Mutating a nanobody against a STAS domain-containing protein

The target is a STAS domain-containing protein from Acuticoccus: MSDLTVELETLDDVVVFICNGRVDSNTAKTLQSTVIGRIQEGADHVVMDLANTNYISSAGLRVILMAGKQIKSAGGRFVLCGMQPSVRDVFEVTGFLRLFEICHSREEAVSAAQ

The starting nanobody, numbered sequentially like the target, is: QVQLAETGGGLVQPGGARTLSCAASESVTSFLFIGWYRQAPGKPRELVAEIMGSGLTNYGDSLKGRFTISRDNAANTVNLQMNNLAPEDTALYYCNAHLWSRGEVNEYWGQGTQVTVSS

Predicted starting complex, target first:
């Protein structure tokens, strides 16, 4: 059974990816196919909600970097939210915190992505 | 601009070992990712191994256990130790890096170094 599910919601043309579970080397492929696929189909105002994600590997970080690059290239907005301390620590030590706009809540992130 | 220069390629016999080295013009700890891709004839380029500035590593699916990535901060290189080489490892090996600079993440490639596994 997969340790990750990614749910989609669309709110006022903002696509919200709700990540539930662990993003490890195996589940990063699920994250990539879902998130990158939807961006390639035209999503350019995007929120990634990490409130229910307690672990992220280097493979997961690569997917998030790819998503951010593609959205920036399209002139859109990419906002992260809800990071638990364990995930935030990984973003901090890897230098990823400064690369992304980060909000506390999904509501703040959706507003920032508009 | 970032420059990446690969060395260490060449002809090797099956079962042999080889170390590739990538010299970078920026500190190897400043990259978000730096590592190795390869491209065999007629195939797409694939990830071999990469290392983040923090030291976290990631390996391609088919290469675990035979290849080891490391960095030498004093020499400012990223090295790929390849063991038990087989003909399917014949490829052009590229150094690849991502660097955050001036609000953007940019990707850089070396020229590549050929590894050929044959008797």

Every structure and binding change here is a computational prediction, not a measurement.

Would swapping the starting design for the T57S/H98N mutant improve our binder? Yes, a large improvement is predicted, and this becomes the baseline. The binder's Ser57 keeps threonine's backbone hydrogen bond to target Ser58. Its His98 only grazed target Arg62, Leu65 and Lys69, whereas the smaller Asn98 settles against Leu65. A closer fit may outweigh the loss of binder Tyr37's hydrogen bond to Arg62, though neither mutation can be credited alone.

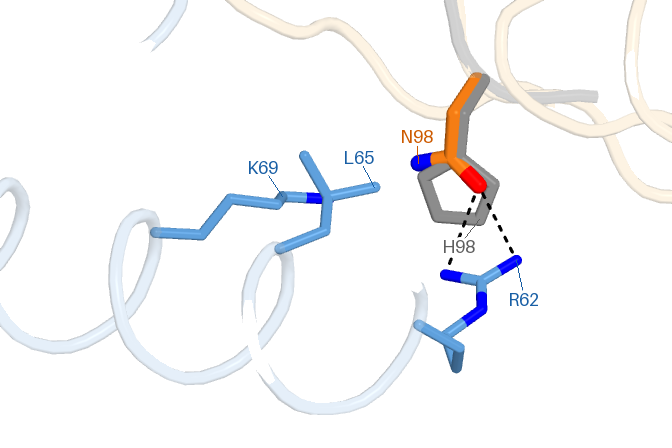
H98N is shown with the old side chain gray, the new one orange, and target Arg62, Leu65 and Lys69 blue. In every panel, a dashed line is a polar contact in that particular model; the text follows the consensus of the predictions, so the two can differ.

Is S57T with N58Q an upgrade? No, it is a steep predicted downgrade. The binder's Gln58 rests on target Ala59 as asparagine did, but its Thr57 loses the backbone hydrogen bond to target Ser58. Threonine made that bond in the starting design, so perhaps the longer glutamine displaces its neighbour.

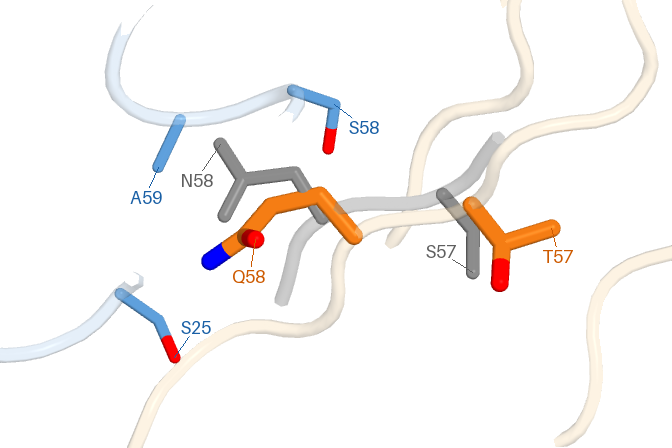
N58Q and S57T appear beside target Ser25, Ser58 and Ala59.

Would the F33V/S57K mutant bind less well than the baseline? Yes, far less well, by prediction, and it has no reliable modelled position. The binder's Phe33 covered target Leu61, Arg62, Leu65 and Phe96, a largely hydrophobic helical surface. Valine is probably too short to span it, while lysine adds positive charge near an already basic site.

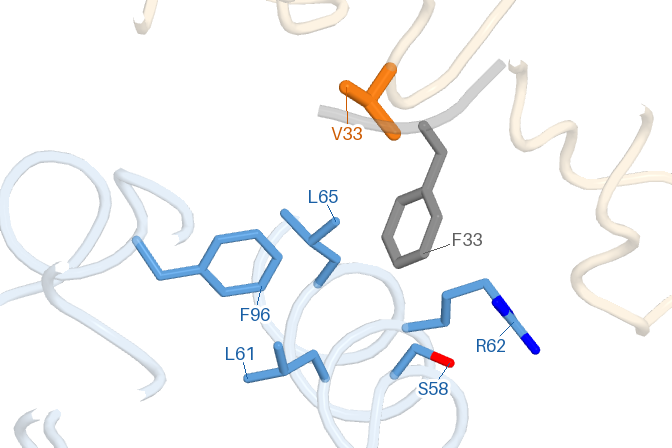
F33V is drawn with target Leu61, Arg62, Leu65 and Phe96.

Does the M52D/L56F mutant retain less affinity than the baseline? Yes, its computed affinity is much lower. Its placement is uncertain, but the binder's Met52 lay against target Ser58, Leu61, Thr94 and Phe96, where burying a charged aspartate would likely be costly. Binder Leu56 made only glancing contact, and phenylalanine's effect there is unclear.

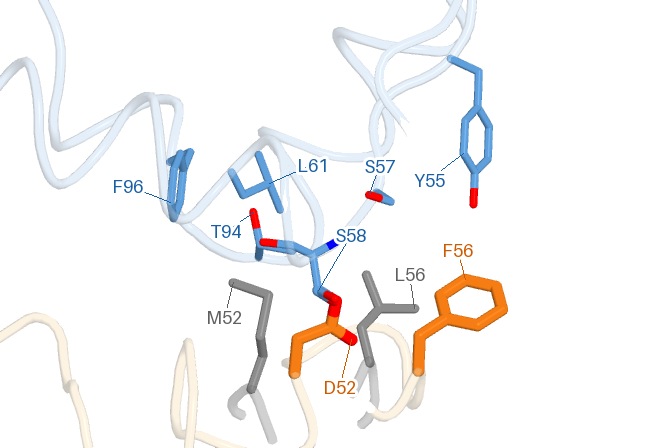
M52D and L56F appear with target Ser58, Leu61, Thr94 and Phe96.

Does F33W with S57G strengthen or weaken the complex? It is predicted to weaken it greatly, and no convincing arrangement emerges. Tryptophan may be too bulky for the space binder Phe33 fills, and glycine may loosen the stretch of binder that hydrogen-bonds to target Ser58.

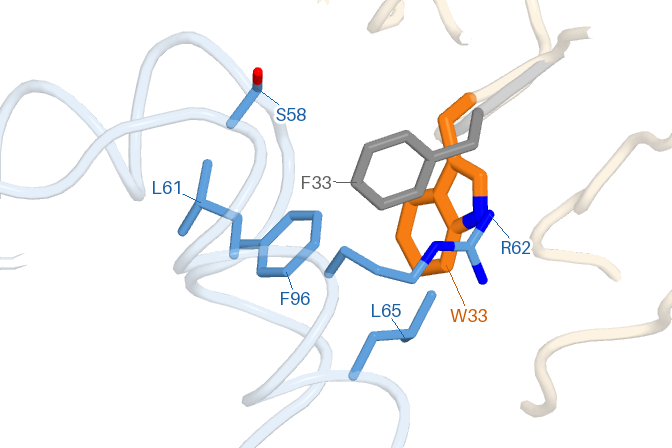
F33W is overlaid on the baseline pose beside target Leu61, Arg62, Leu65 and Phe96.

Would trading the baseline for F33G/V105I improve matters? No, the model gives a major setback. Without a side chain, binder Gly33 merely brushes target Ser58. The nanobody docks differently: where its Val105 touched target Leu65 and Leu99, Ile105 takes over the patch vacated by Phe33. That surface seems to attract hydrophobic cover, but the substitute does not rescue the design.

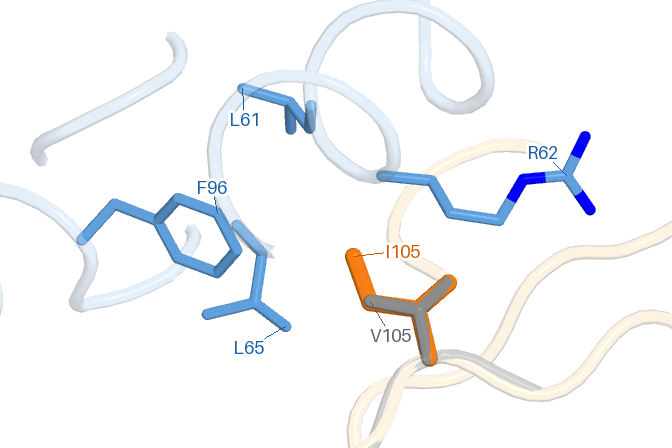
V105I is shown near target Leu61, Arg62, Leu65 and Phe96, with the old binder laid onto the new pose.

Is N58V with E104D a step up? No, it is a long step down in the prediction, with no dependable pose. The binder's Asn58 leaned on target Ala59, and its Glu104 hardly reached target Lys72. Branched valine may fit poorly, but such modest contacts do not explain so large a loss.

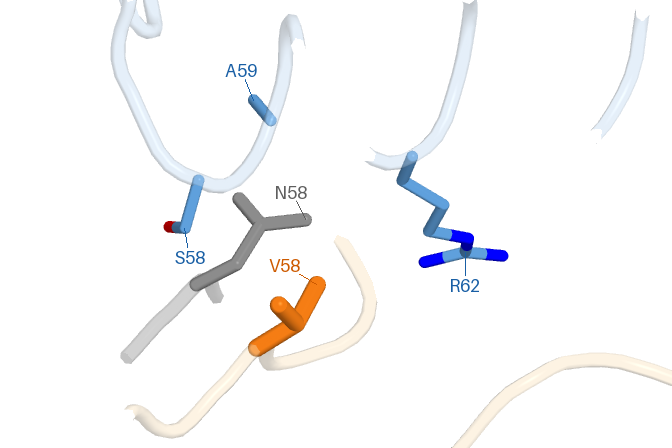
N58V appears beside target Ser58, Ala59 and Arg62.

Would the W100Y/S101V mutant bind less well? No, it is expected to bind about as well, and the baseline stays. The binder's Tyr100 lies against target Arg98 and Leu99 just as tryptophan did, suggesting that either aromatic ring serves. Binder position 101 makes no lasting contact as serine or valine.

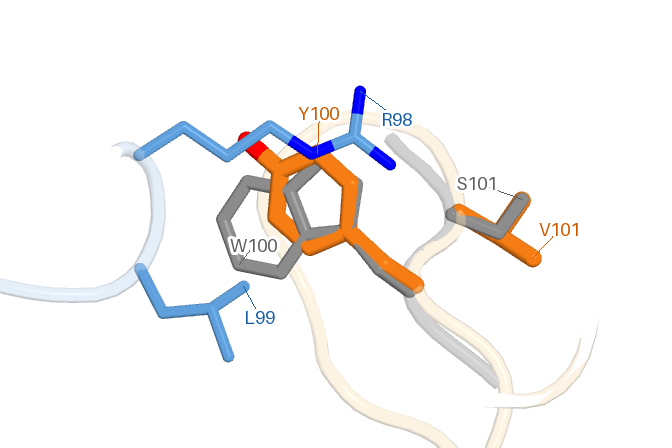
W100Y and S101V are drawn with target Arg98 and Leu99.

Does F33Y with N96Y leave less affinity than the baseline has? Yes, far less is predicted, and the binding geometry is unresolved. At binder position 33, tyrosine would bring a hydroxyl to a mostly nonpolar patch. Binder Asn96 only skimmed target Arg62, and a large ring there could crowd it.

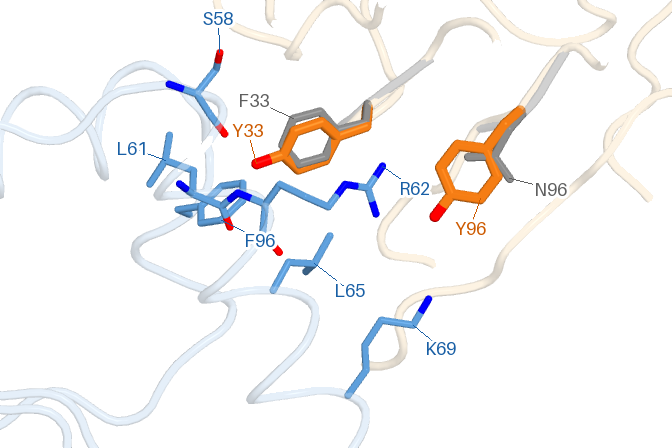
F33Y and N96Y are overlaid on the baseline pose near target Arg62, Leu65 and Phe96.

Does L32M with F33D tighten or loosen the complex? It loosens the modelled complex considerably, and the pose changes. The binder's Asp33 abandons the hydrophobic patch to hydrogen-bond with target Ser58. Its residue 32 moves from target Phe96 and Leu99 to Ser58, Leu61 and Thr94. The new polar bonds apparently cannot repay the lost packing.

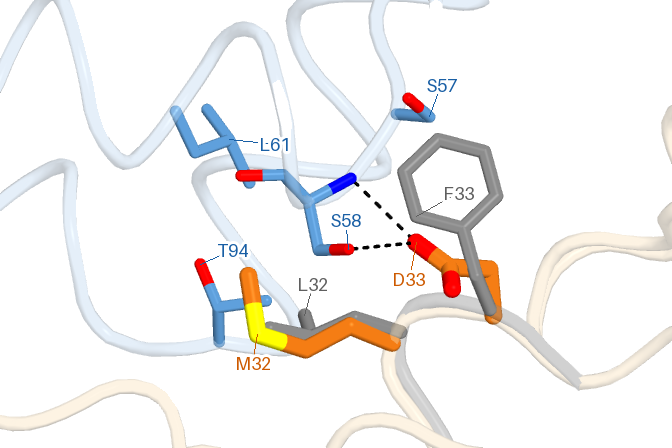
F33D and L32M appear near target Ser58, Leu61 and Thr94, with the old binder laid onto the new pose.

Would adopting L32I/E50D give us a better binder? No, a severe setback is predicted. The binder's Asp50 keeps the salt bridge to target Arg62, while its Ile32 stays on target Phe96 and exchanges Leu99 for Leu65. A shorter acid or altered branching might strain the fit, but these similar contacts leave the size of the loss unexplained.

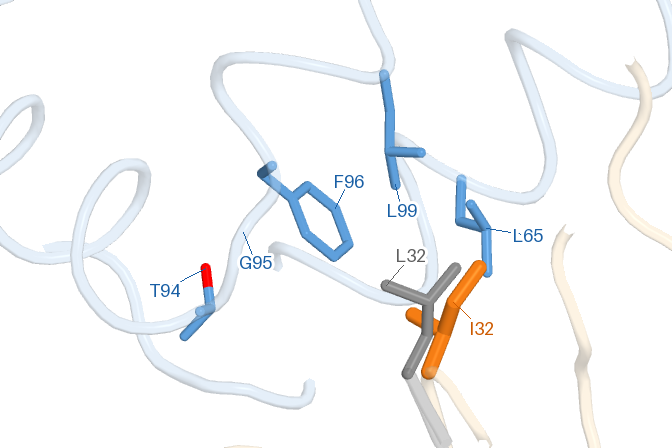
L32I is shown among target Leu65, Phe96 and Leu99.

Is L56M with N98E an upgrade? Yes, it is a predicted upgrade, and both mutations join the baseline. Where binder Leu56 scarcely met the target, the longer, flexible Met56 nestles against target Ser57, Ser58 and Val90. Binder Glu98 replaces asparagine's contact on target Leu65 with salt bridges to Arg62 and Lys69, while binder Val105 slips off Leu65. Added packing and complementary charge may both contribute.

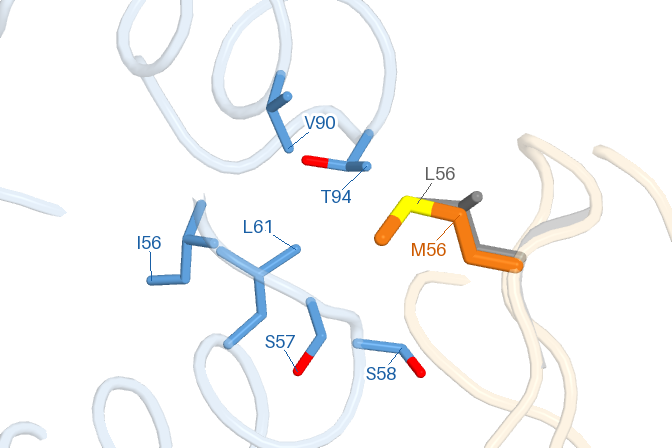
L56M appears with target Ser57, Ser58, Val90 and Thr94.

Would the M52T/M56S mutant bind less well than this new baseline? Yes, much less well in the model, which cannot place it with confidence. The binder's two methionines together covered the target from the loop at Ser57 across to Val90, Thr94 and Phe96. Short polar side chains probably leave that surface unfilled.

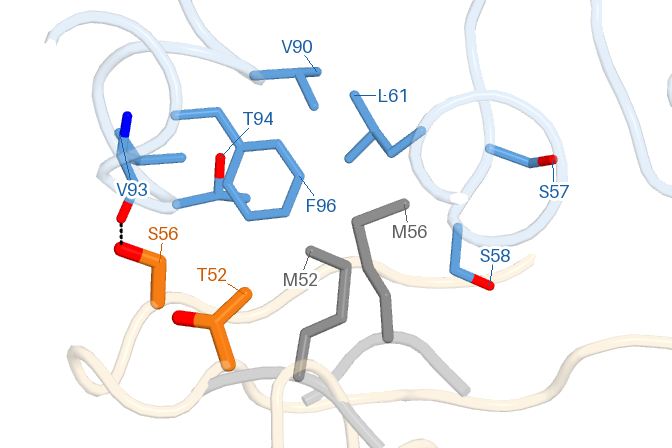
M52T and M56S are drawn with target Ser58, Leu61, Val90, Thr94 and Phe96.

Does the M56L/E98Y mutant retain less affinity? Yes, its predicted affinity falls sharply. The binder's Tyr98 lies on target Arg62 and Leu65 but cannot form salt bridges, its Leu56 only grazes target Thr94, and its Ser57 loses the backbone hydrogen bond. New contacts, from binder Tyr37 to target Arg62 and binder Phe33 to target Ser58, seem insufficient compensation.

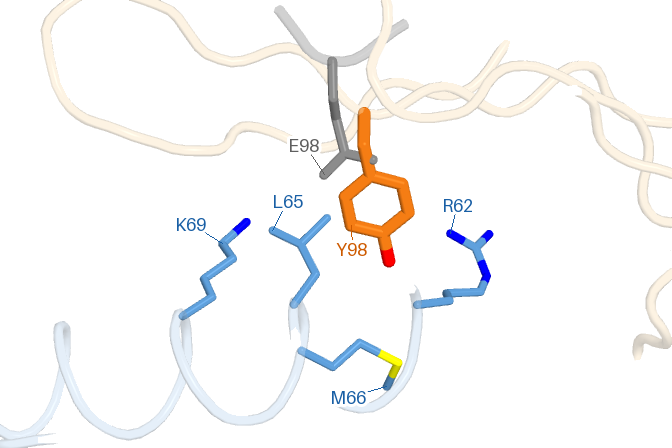
E98Y is shown beside target Arg62, Leu65 and Lys69.

Does F33S with W100T strengthen or weaken binding? It greatly weakens computed binding, leaving no trustworthy pose. The binder gives up one ring on the patch around target Leu65 and another against target Arg98 and Leu99. Small hydroxyl-bearing residues presumably cannot replace that broad contact, though we cannot divide the blame.

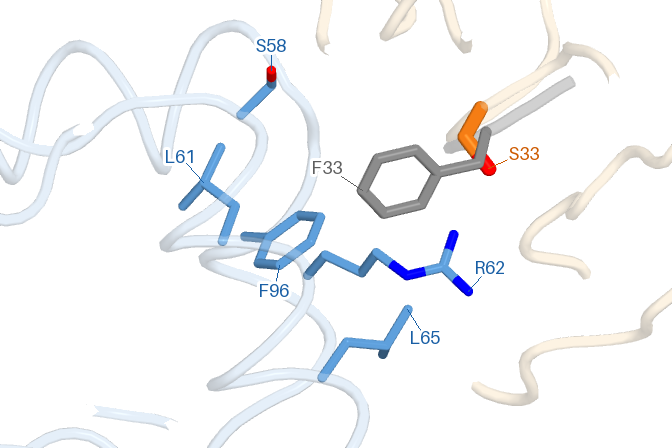
F33S appears with target Leu61, Arg62, Leu65 and Phe96.

Would replacing the baseline with L32P/F33I be an improvement? No, it is a large predicted setback. The binder's Pro32 keeps only target Leu99, and its Ile33 only Leu65 and Phe96. Elsewhere, despite some new contacts, binder Met52 loses target Thr94 and Phe96, and binder Trp100 loses target Arg98. Shape appears to matter here as well as hydrophobicity.

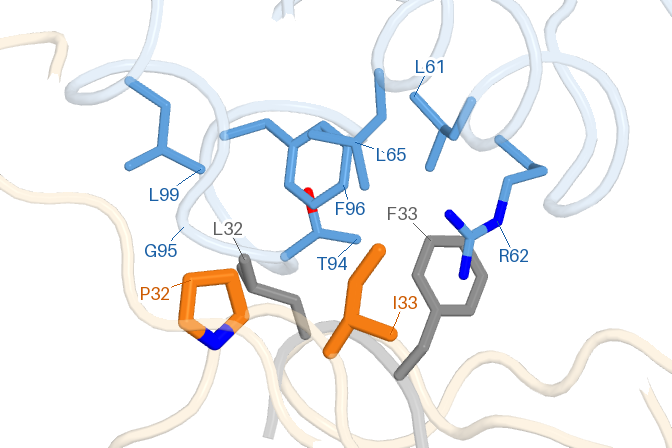
F33I and L32P are drawn with target Leu61, Leu65, Phe96 and Leu99.

Is L32R with S57M an upgrade? No, the calculation shows a heavy downgrade and no settled pose. The binder's Leu32 sat against target Phe96 and Leu99, nonpolar partners that probably suit arginine poorly. Methionine could also disturb the backbone hydrogen bond at binder position 57.

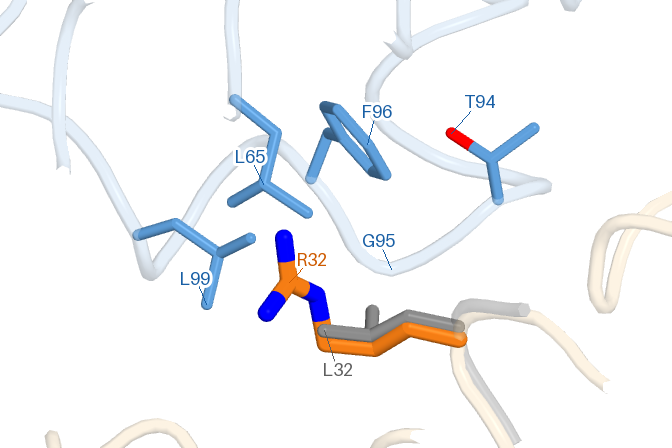
L32R is overlaid on the baseline pose near target Phe96 and Leu99.

Would the E98Y/V105F mutant bind less well than the baseline? Yes, it is expected to bind far less well, and its contacts cannot be assigned reliably. Tyrosine again removes the binder's charge opposite target Arg62 and Lys69, a plausible common cause for both E98Y results. Phenylalanine may also be oversized where binder Val105 met target Leu99.

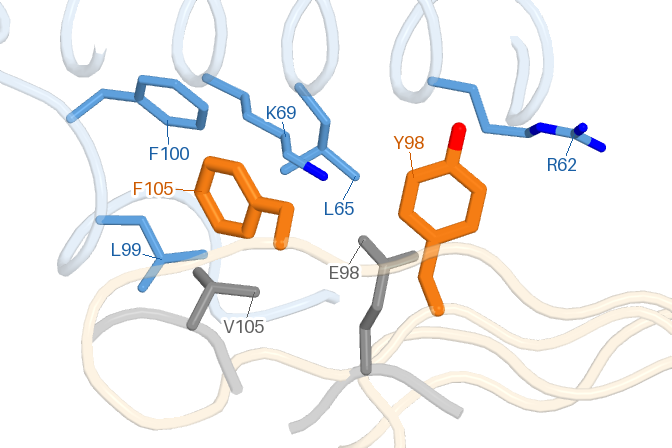
E98Y and V105F appear with target Arg62, Lys69 and Leu99.

Does the E50F/S54N mutant hold less affinity? Yes, much less, by prediction. The binder's Phe50 presses against target Ser58 and Arg62 but forfeits glutamate's salt bridge, while its Asn54, like serine, only skirts target Val93 and Thr94. Binder Tyr37 regains its hydrogen bond to target Arg62, and binder Val105 its contact with target Leu65, but the lost charge pairing probably matters more.

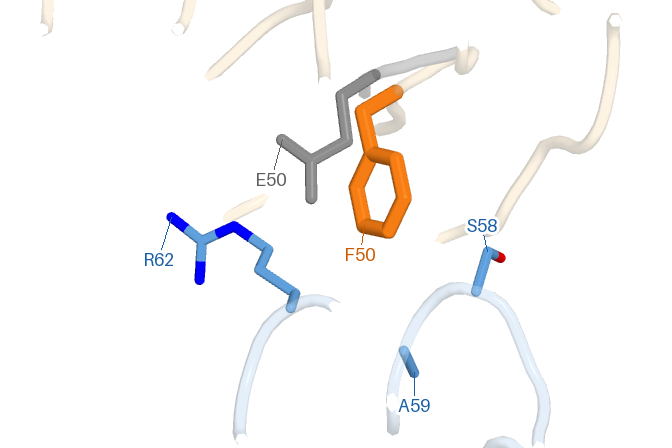
E50F is shown beside target Ser58, Ala59 and Arg62.

The best design carries L56M, T57S and H98E relative to the start, is predicted to bind far better, and has a confidently modelled interface: QVQLAETGGGLVQPGGARTLSCAASESVTSFLFIGWYRQAPGKPRELVAEIMGSGMSNYGDSLKGRFTISRDNAANTVNLQMNNLAPEDTALYYCNAELWSRGEVNEYWGQGTQVTVSS

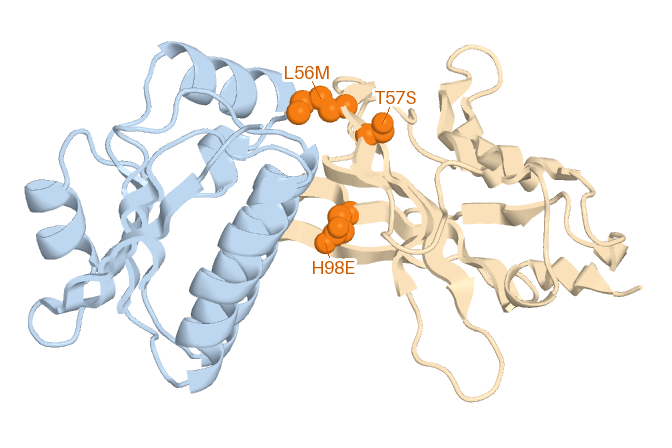
The whole final complex shows the target pale blue, the binder pale orange, and side chains that differ from the start as orange spheres.

What, then, does this target want? The predictions favor hydrophobic cover for its helices: binder Phe33 on target Leu61, Arg62, Leu65 and Phe96, supported by the binder's Leu32, Met52 and Val105, with Met56 reaching target Val90. They favor acids opposite its basic residues, pairing binder Glu50 with target Arg62, Glu98 with Arg62 and Lys69, and the unvaried Asp61 with Lys29. They also favor keeping the binder's small Ser57 and Asn58 against target Ser58 and Ala59, and accept either tryptophan or tyrosine at binder position 100.

They disfavor replacing binder Phe33, shortening the methionines, putting charge on the hydrophobic patch, or exchanging the acids at 50 and 98 for rings. Because every mutant carries two mutations, these preferences for single positions remain inferences.